# Designing a minibinder for a Cellvibrio DUF2971 protein

The target is a DUF2971 domain-containing protein from an unclassified Cellvibrio, possibly just one domain of it.

Target sequence: MDNLLYKYRSVDKNGLDILINSALYFPTTSTFNDPFDGQLLPVDFENELKDLGLHPGPIKLSSANEHIKEEINRVGVFCLCKTPDDILMWSHYADSHQGFCLGFKPDLKRKIETNGIPINQYPIAYEADHPFKEIYENYPDINSFEDFINLCENFKKAALTVKHEHWRYEAEERLISRESGLYLFQPEALDCVILGMNISNKDTFTIKNLLNRAEWKHVRLLKAFRGKAALKLEIREETKFQPI

Starting binder: MSNLIQIIDALETMAKIVRDQLEEAKEKVEENGEGNEDDKKRYEDVKKHAEKIFDALKKIFRKFIKEALEQ

Here is the predicted structure of the unmutated complex.
């Protein structure tokens, strides 16, 4: 069964760290390349929430104000996709085909050292309409705090697991952790490394040396080449260094 | 989407805090049996404040969704 999950990377410190330290970094959503990210939303919402928490009355909202003042970066997301051969993915996420791609076995989640922190795996649903529109229209009347809380939960889930149909070519799956940060994984979860078609000889040498380490002996080395048809790459075996 | 999730999480947290304090004030009225006017007055004050907060939370959420959809 070849249901591998792929991660595209540049050949840089963060990309190579996966091979150097057997570690996956789960960033907060603030680092995603999302057109709705931070810079497009006015800061007045944060000020409105802060002002609401200070309204006079018997109800105390001071813990919510602390929540707003502290960046809410608890949720971490590690993005994977189901295909290794999409030209746009290599262009966008692997340094214009100069990087590399890691192929993980489908049981990757079970091989992450979670330290008791829950990690869940979700395929991304792709929809023709913006995910917030459907959620908003399906909850037309909010009559209780419980209705509002449920709306917020559904909205957060959709923001993490639903994308516009325009992005369907990514075939994305996400590992979602309750806490962002660095997680060690068992080297057996890695199946292959695929070199980009434009990778430099120097970076090829670096990756081949890393794969010569004992923990990566089982890992297949492959390389992407320009295919003859369509927008698909051809993936072929590449020779590893011999162990010294 | 990061500001989106953070804002919604803050709205949800505020709603939970208000709901819990409203329920606590209501439970105190129900526990005391007959004639505790101080608990009833406190419950009414909490209820009024909770209703103002609830209306504000809904308004902020709707404004936020409209801006997100108006790309």
């Amino acid at each position: 069964m070849d249901n591998l999950l792929y991660k595209y990377r540049s050949v840089d410190k963060n990309g190579l760290d996966i091979l150097i330290n057997s570690a996956l970094y789960f960033p907060t959503t603030s680092t995603f390349n999302d057109p709705f990210d931070g810079q497009l939303l006015p800061v007045d919402f944060e000020n409105e929430l802060k002002d609401l928490g200070l309204h006079p009355g018997p109800i105390k909202l001071s813990s919510a104000n602390e929540h707003i003042k502290e960046e809410i970066n608890r949720v971490g997301v590690f993005c994977l996709c189901k295909t290794p051969d999409d030209i746009l993915m290599w262009s966008h996420y692997a340094d214009s085909h100069q990087g590399f791609c890691l192929g993980f076995k489908p049981d990757l989640k079970r091989k992450i050292e979670t330290n008791g922190i829950p990690i869940n795996q979700y395929p991304i649903a792709y929809e023709a309409d913006h995910p917030f529109k459907e959620i908003y229209e399906n909850y037309p009347d909010i009559n209780s705090f419980e209705d509002f809380i449920n709306l917020c939960e559904n909205f957060k889930k959709a923001a993490l697991t639903v994308k516009h149909e325009h992005w369907r070519y990514e075939a994305e799956e996400r590992l979602i952790s309750r806490e962002s940060g660095l997680y060690l994984f068992q080297p057996e979860a890695l199946d292959c490394v695929i070199l980009g078609m434009n990778i430099s000889n120097k970076d090829t040498f670096t990756i081949k040396n890393l794969l010569n380490r004992a923990e990566w002996k089982h890992v297949r080395l492959l390389k992407a080449f320009r295919g003859k048809a369509a927008l698909k790459l051809e993936i072929r075996e590449e020779t590893k260094f011999q162990p010294i | 989407m990061s500001n989106l999730i953070q804002i919604i999480d803050a709205l949800e947290t505020m709603a939970k805090i208000v709901r819990d304090q409203l329920e606590e004030a209501k439970e105190k009225v129900e526990e005391n049996g007959e004639g505790n006017e101080d608990d009833k007055k406190r419950y009414e004050d909490v209820k009024k404040h909770a209703e103002k907060i609830f209306d504000a939370l809904k308004k902020i959420f709707r404004k936020f969704i409209k801006e997100a959809l108006e790309q």

All structures and outcomes here are computed predictions, and none has been checked by experiment.

## The binder's N-terminus and helix ends

What happens if the binder takes Met1Leu, in a loop beside the target's Phe132 and Ala159, and Ile7Arg, on helix 1 against the target's Phe45? The pair is predicted to be tolerated, and the starting design stays. Leu1 finds no lasting partner and Arg7 lies against the target's Pro42 and Val43, suggesting that neither original contact is essential.

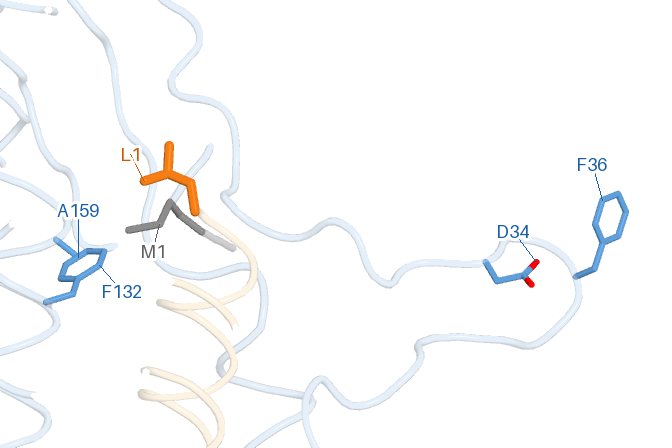
Met1Leu near the target's Phe132 and Ala159, with the old side chain gray, the new one orange and target residues blue. Dashes in these pictures mark polar contacts in a single prediction; only those that persist from model to model count as bonds in the text.

How about Ile8Val, against the target's Cys152, Phe155 and Lys156, with Phe64His, on helix 2 against its Phe45? The prediction is neutral. Valine keeps all three partners despite being smaller, while His64 only grazes the target's Glu48, so the aromatic pairing seems dispensable.

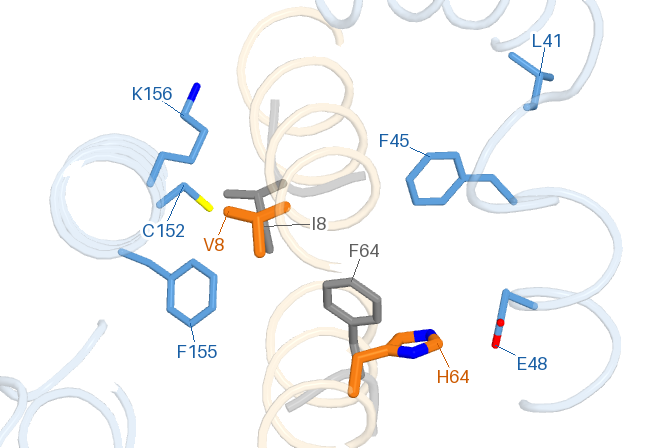
Ile8Val and Phe64His with the target's Phe45, Glu48, Cys152, Phe155 and Lys156.

The binder's Leu22 just brushes the target's Phe145, so what does Leu22Arg do? It is predicted to be tolerated, without gain. Arginine meets the ring more fully, but the binder's Arg19 loses the target's Ile149, perhaps an even trade.

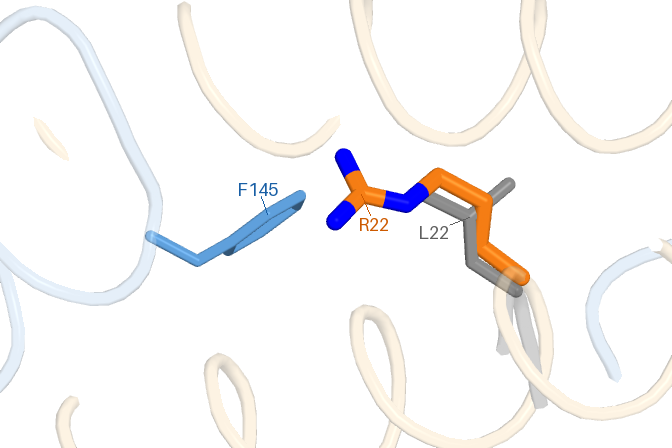
Leu22Arg beside the target's Phe145, with the old binder laid onto the new pose.

## Helix 2 and its neighbours

What follows from Lys16Asp, against the target's Ile149, plus Ile60Leu, against its Glu48? Little changes in the prediction. Asp16 hardly reaches Ile149, while Leu60 adds the target's Leu49 and Leu52. Binder residues 53 and 57 lose Leu52, so packing may simply be redistributed.

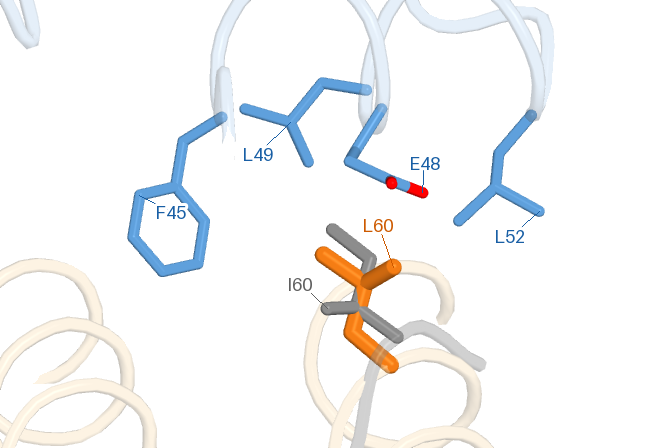
Ile60Leu among the target's Phe45, Glu48, Leu49 and Leu52.

Ala50 touches the target's Phe145, Ala56 skims its Leu52, and Leu57 meets Leu52 and Phe148. How do Ala50Ile, Ala56Leu and Leu57Ile fare together? This variant is predicted to be damaging and is dropped. Ile50 keeps Phe145, Leu56 engages Phe45, Leu49 and Leu52, and Ile57 trades Leu52 for Phe45. On the binder's helix 1, however, residues 7, 15 and 18 each lose a hydrophobic partner. The added bulk may unseat that helix, though no single mutation can be blamed.

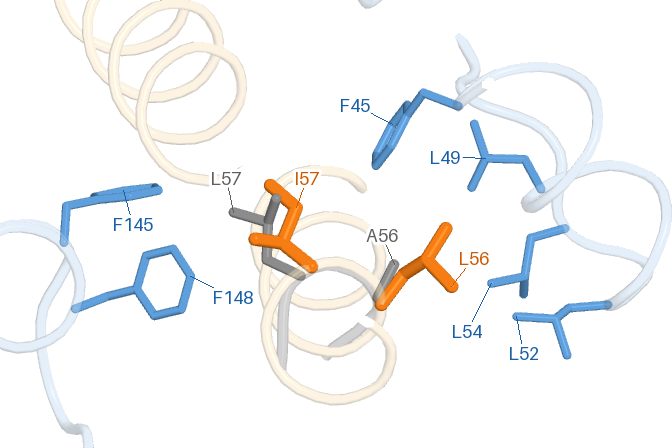
Ala56Leu and Leu57Ile with the target's Phe45, Leu49, Leu52 and Phe148.

What of Gln6Lys, beside the target's Ile72, and Phe54Leu, which replaces a ring lying along target residues Ile142 to Phe145? Both together are predicted to be tolerated. Lys6 forms a salt bridge with the target's Asp37, and Leu54 covers Ser144, Phe145 and Phe148. An aliphatic side chain can apparently serve at 54.

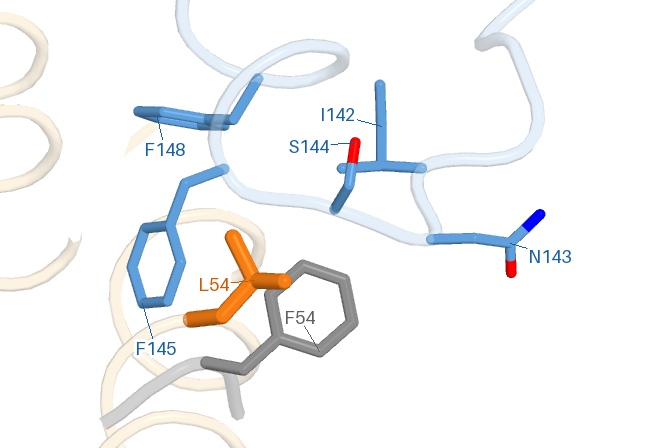
Phe54Leu with the target's Ile142, Asn143, Ser144, Phe145 and Phe148.

Does Arg62Lys matter, where the arginine only grazes the target's Tyr136? The prediction is essentially unchanged. Lysine makes no stable contact, and there was probably little to lose.

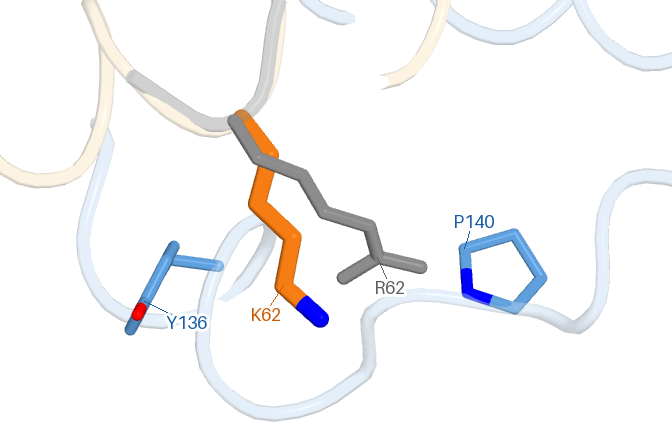
Arg62Lys near the target's Tyr136 and Pro140.

And what if Arg62Glu reverses that charge, alongside Ile17Val, which sits against the target's Leu61 and Ala64? This is also predicted to be tolerated, leaving the starting design in place. Val17 exchanges Leu61 for the target's His67. Glu62 has no consistent partner, so charge seems unimportant there.

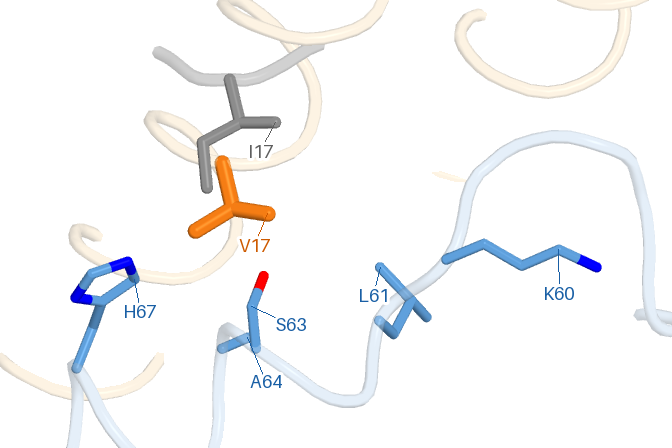
Ile17Val with the target's Leu61, Ala64 and His67.

## Along the face of helix 1

Ile5 touches the target's Thr29, Ala159 and Leu160, Thr13 skims its His67, and Asp45 on helix 2 skims its Pro58. What do Ile5Tyr, Thr13Ile and Asp45Asn bring? The combination is predicted to be advantageous and becomes the best design so far. Tyr5 lies against Lys156 and Leu160, Ile13 reaches Ile68, Glu71 and Ile72, and Asn45 settles on Pro58. Replacing a small polar residue with a hydrophobic one beside two target isoleucines is a plausible cause, but the three effects cannot be separated.

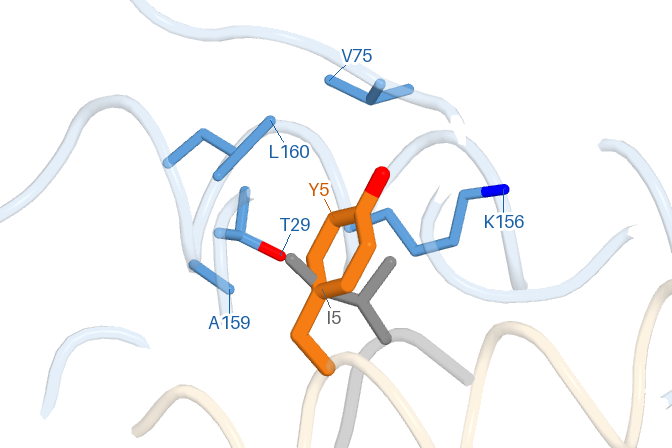
Ile5Tyr with the target's Thr29, Lys156, Ala159 and Leu160.

In this new binder, Gln21 touches the target's Ile59 and hydrogen-bonds to its Lys60 backbone, while Phe64 only brushes Val43 and Glu48. What comes of Gln21Thr with Phe64Arg? The prediction is again advantageous, and both are carried forward. Thr21 gives up the hydrogen bond, but Arg64 forms a salt bridge with the target's Glu48. Trading an underused ring for a complementary charge may explain the gain, although neither mutation is tested alone.

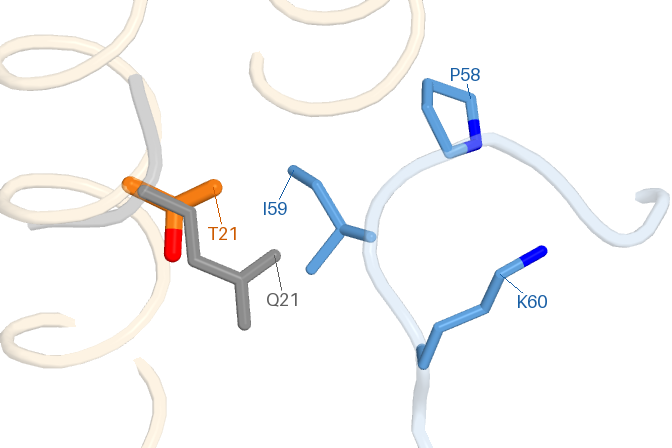
Gln21Thr with the target's Pro58, Ile59 and Lys60.

Gln6 now hydrogen-bonds to the target's Thr29 and Asn73, and Ala10 rests on its Pro42 and Phe45. How does the binder respond to Gln6Glu and Ala10Pro? The variant is predicted to be severely damaging and is discarded. Glu6 hydrogen-bonds to Ser30 instead, Pro10 shifts to Leu41, Ile68 and Ile72, and the binder's Ile7 loses Pro42 and Val43. Proline lacks the backbone NH that a helix needs, making it the likelier culprit, though the new negative charge could contribute.

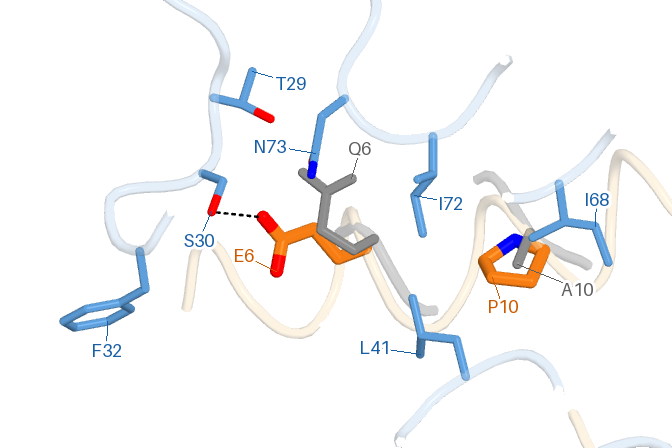
Gln6Glu and Ala10Pro with the target's Ser30, Leu41, Ile68, Ile72 and Asn73.

## The flanks and the aromatic patch

What does Lys59Arg change, where the lysine lightly touches the target's Leu52? A neutral result is predicted, so lysine stays. Arginine makes firmer contact with Leu52, but the charge is the same and the extra packing seems to count for little.

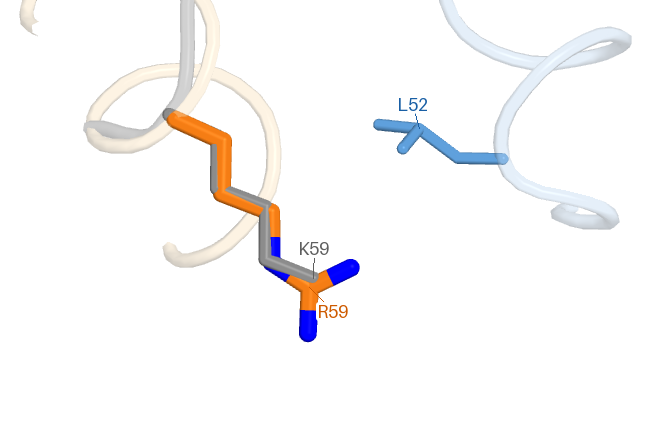
Lys59Arg beside the target's Leu52.

How does Gln6Arg fare alone, given glutamine's hydrogen bonds to the target's Thr29 and Asn73? It is predicted to be tolerated but is not kept. Arginine touches Ser30 and Pro42 and makes neither bond. Losing those bonds is therefore unlikely, by itself, to explain the damage from Gln6Glu with Ala10Pro.

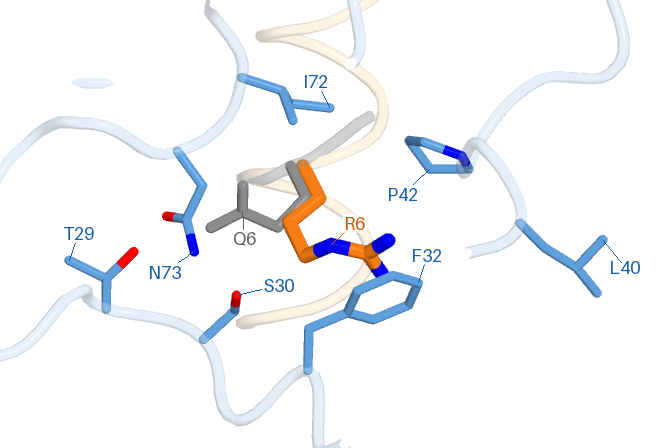
Gln6Arg with the target's Thr29, Ser30, Pro42 and Asn73.

Leu4 lies against the target's Phe132 and Phe155, so what is the effect of Leu4Ala? This single mutation is predicted to be advantageous and joins the best design so far. Ala4 keeps only Phe132, but the binder's Ile8 and Ile65 now reach that ring too, and Tyr5 gains the target's Ala159. The smaller side chain probably lets its neighbours sit closer.

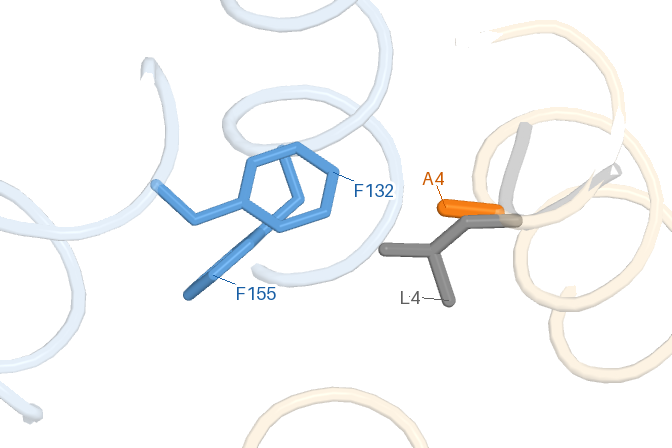
Leu4Ala with the target's Phe132 and Phe155.

Glu12 forms a salt bridge with the target's Lys156, despite sitting near its Glu153. Ala15 touches Phe148, and Lys58 hydrogen-bonds to the Ile142 backbone. What results from Glu12Ile, Ala15Val and Lys58Arg? The set is predicted to be heavily damaging and is rejected. Val15 adds the target's Phe145 and Ile149, and Arg58 adds a hydrogen bond to Asn143. Ile12 removes the charge repulsion but also the salt bridge, and the binder's Asp9 loses its bond to the target's Asn73 backbone. The missing bridge or crowding at 15 could be responsible.

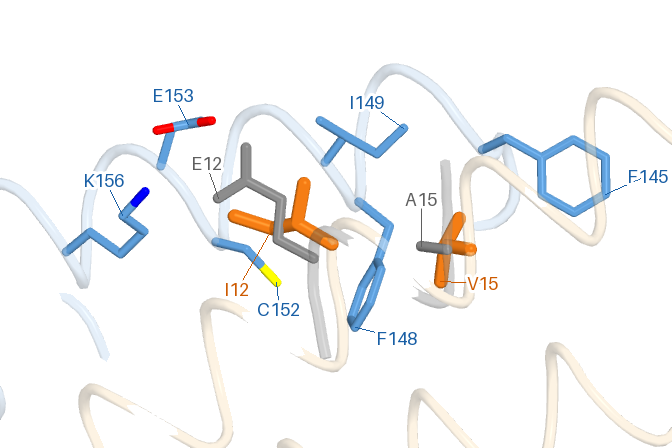
Glu12Ile and Ala15Val with the target's Phe145, Phe148, Ile149, Cys152, Glu153 and Lys156.

What about Gln6Ser, Phe54Tyr and Phe61Met? Gln6 bonds to the target's Thr29 and Asn73, Phe54 lines Ile142 to Phe145, and Phe61 meets Tyr139, Phe148, Leu151, Cys152 and Phe155. The trio is predicted to be tolerated, with no advance. Ser6 retains the Asn73 bond, Tyr54 bonds to the Ser144 backbone, and Met61 holds Phe148, Leu151 and Cys152. Preserving most of the hydrophobic cover appears to suffice.

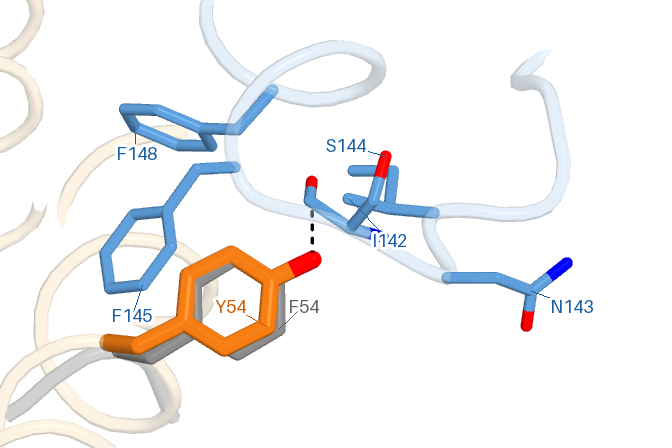
Phe54Tyr with the target's Ile142, Ser144, Phe145 and Phe148.

## The whole interface

The best design overall carries Leu4Ala, Ile5Tyr, Thr13Ile, Gln21Thr, Asp45Asn and Phe64Arg. Its interface is predicted with confidence and is far better than the starting one.

Final binder: MSNAYQIIDALEIMAKIVRDTLEEAKEKVEENGEGNEDDKKRYENVKKHAEKIFDALKKIFRKRIKEALEQ

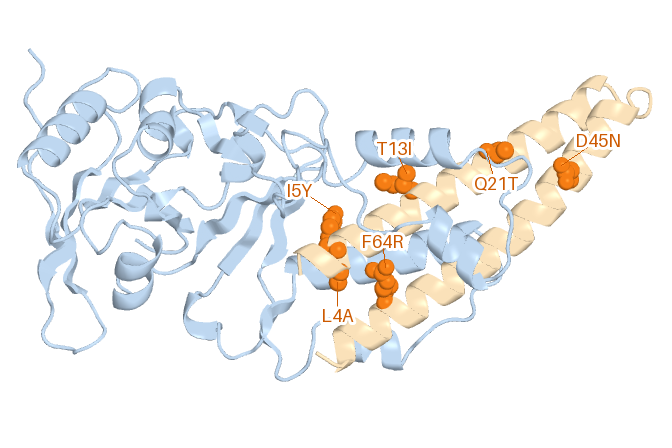
The final complex, with the target pale blue, the binder pale orange and the side chains that differ from the start as orange spheres.

The predictions favor hydrophobic side chains at binder positions 8, 11, 54, 57, 61 and 65, covering the target's Phe45, Phe132, Phe145, Phe148 and Phe155. Positions 54 and 61 need not be aromatic. A small residue at 4 is the only gain shown in isolation, while Tyr5 and Ile13 are favored as part of a group.

Charges appear best placed opposite complementary ones, with the binder's Asp9 and Glu12 facing the target's Lys156, and its Lys63 and Arg64 facing Glu48. Position 6 accepts several polar residues, and 22, 59 and 62 show little preference among those tried.

The predictions argue against proline within helix 1, added bulk at 50 and 56, and losing Glu12 while enlarging Ala15, though each warning comes from a variant with several mutations.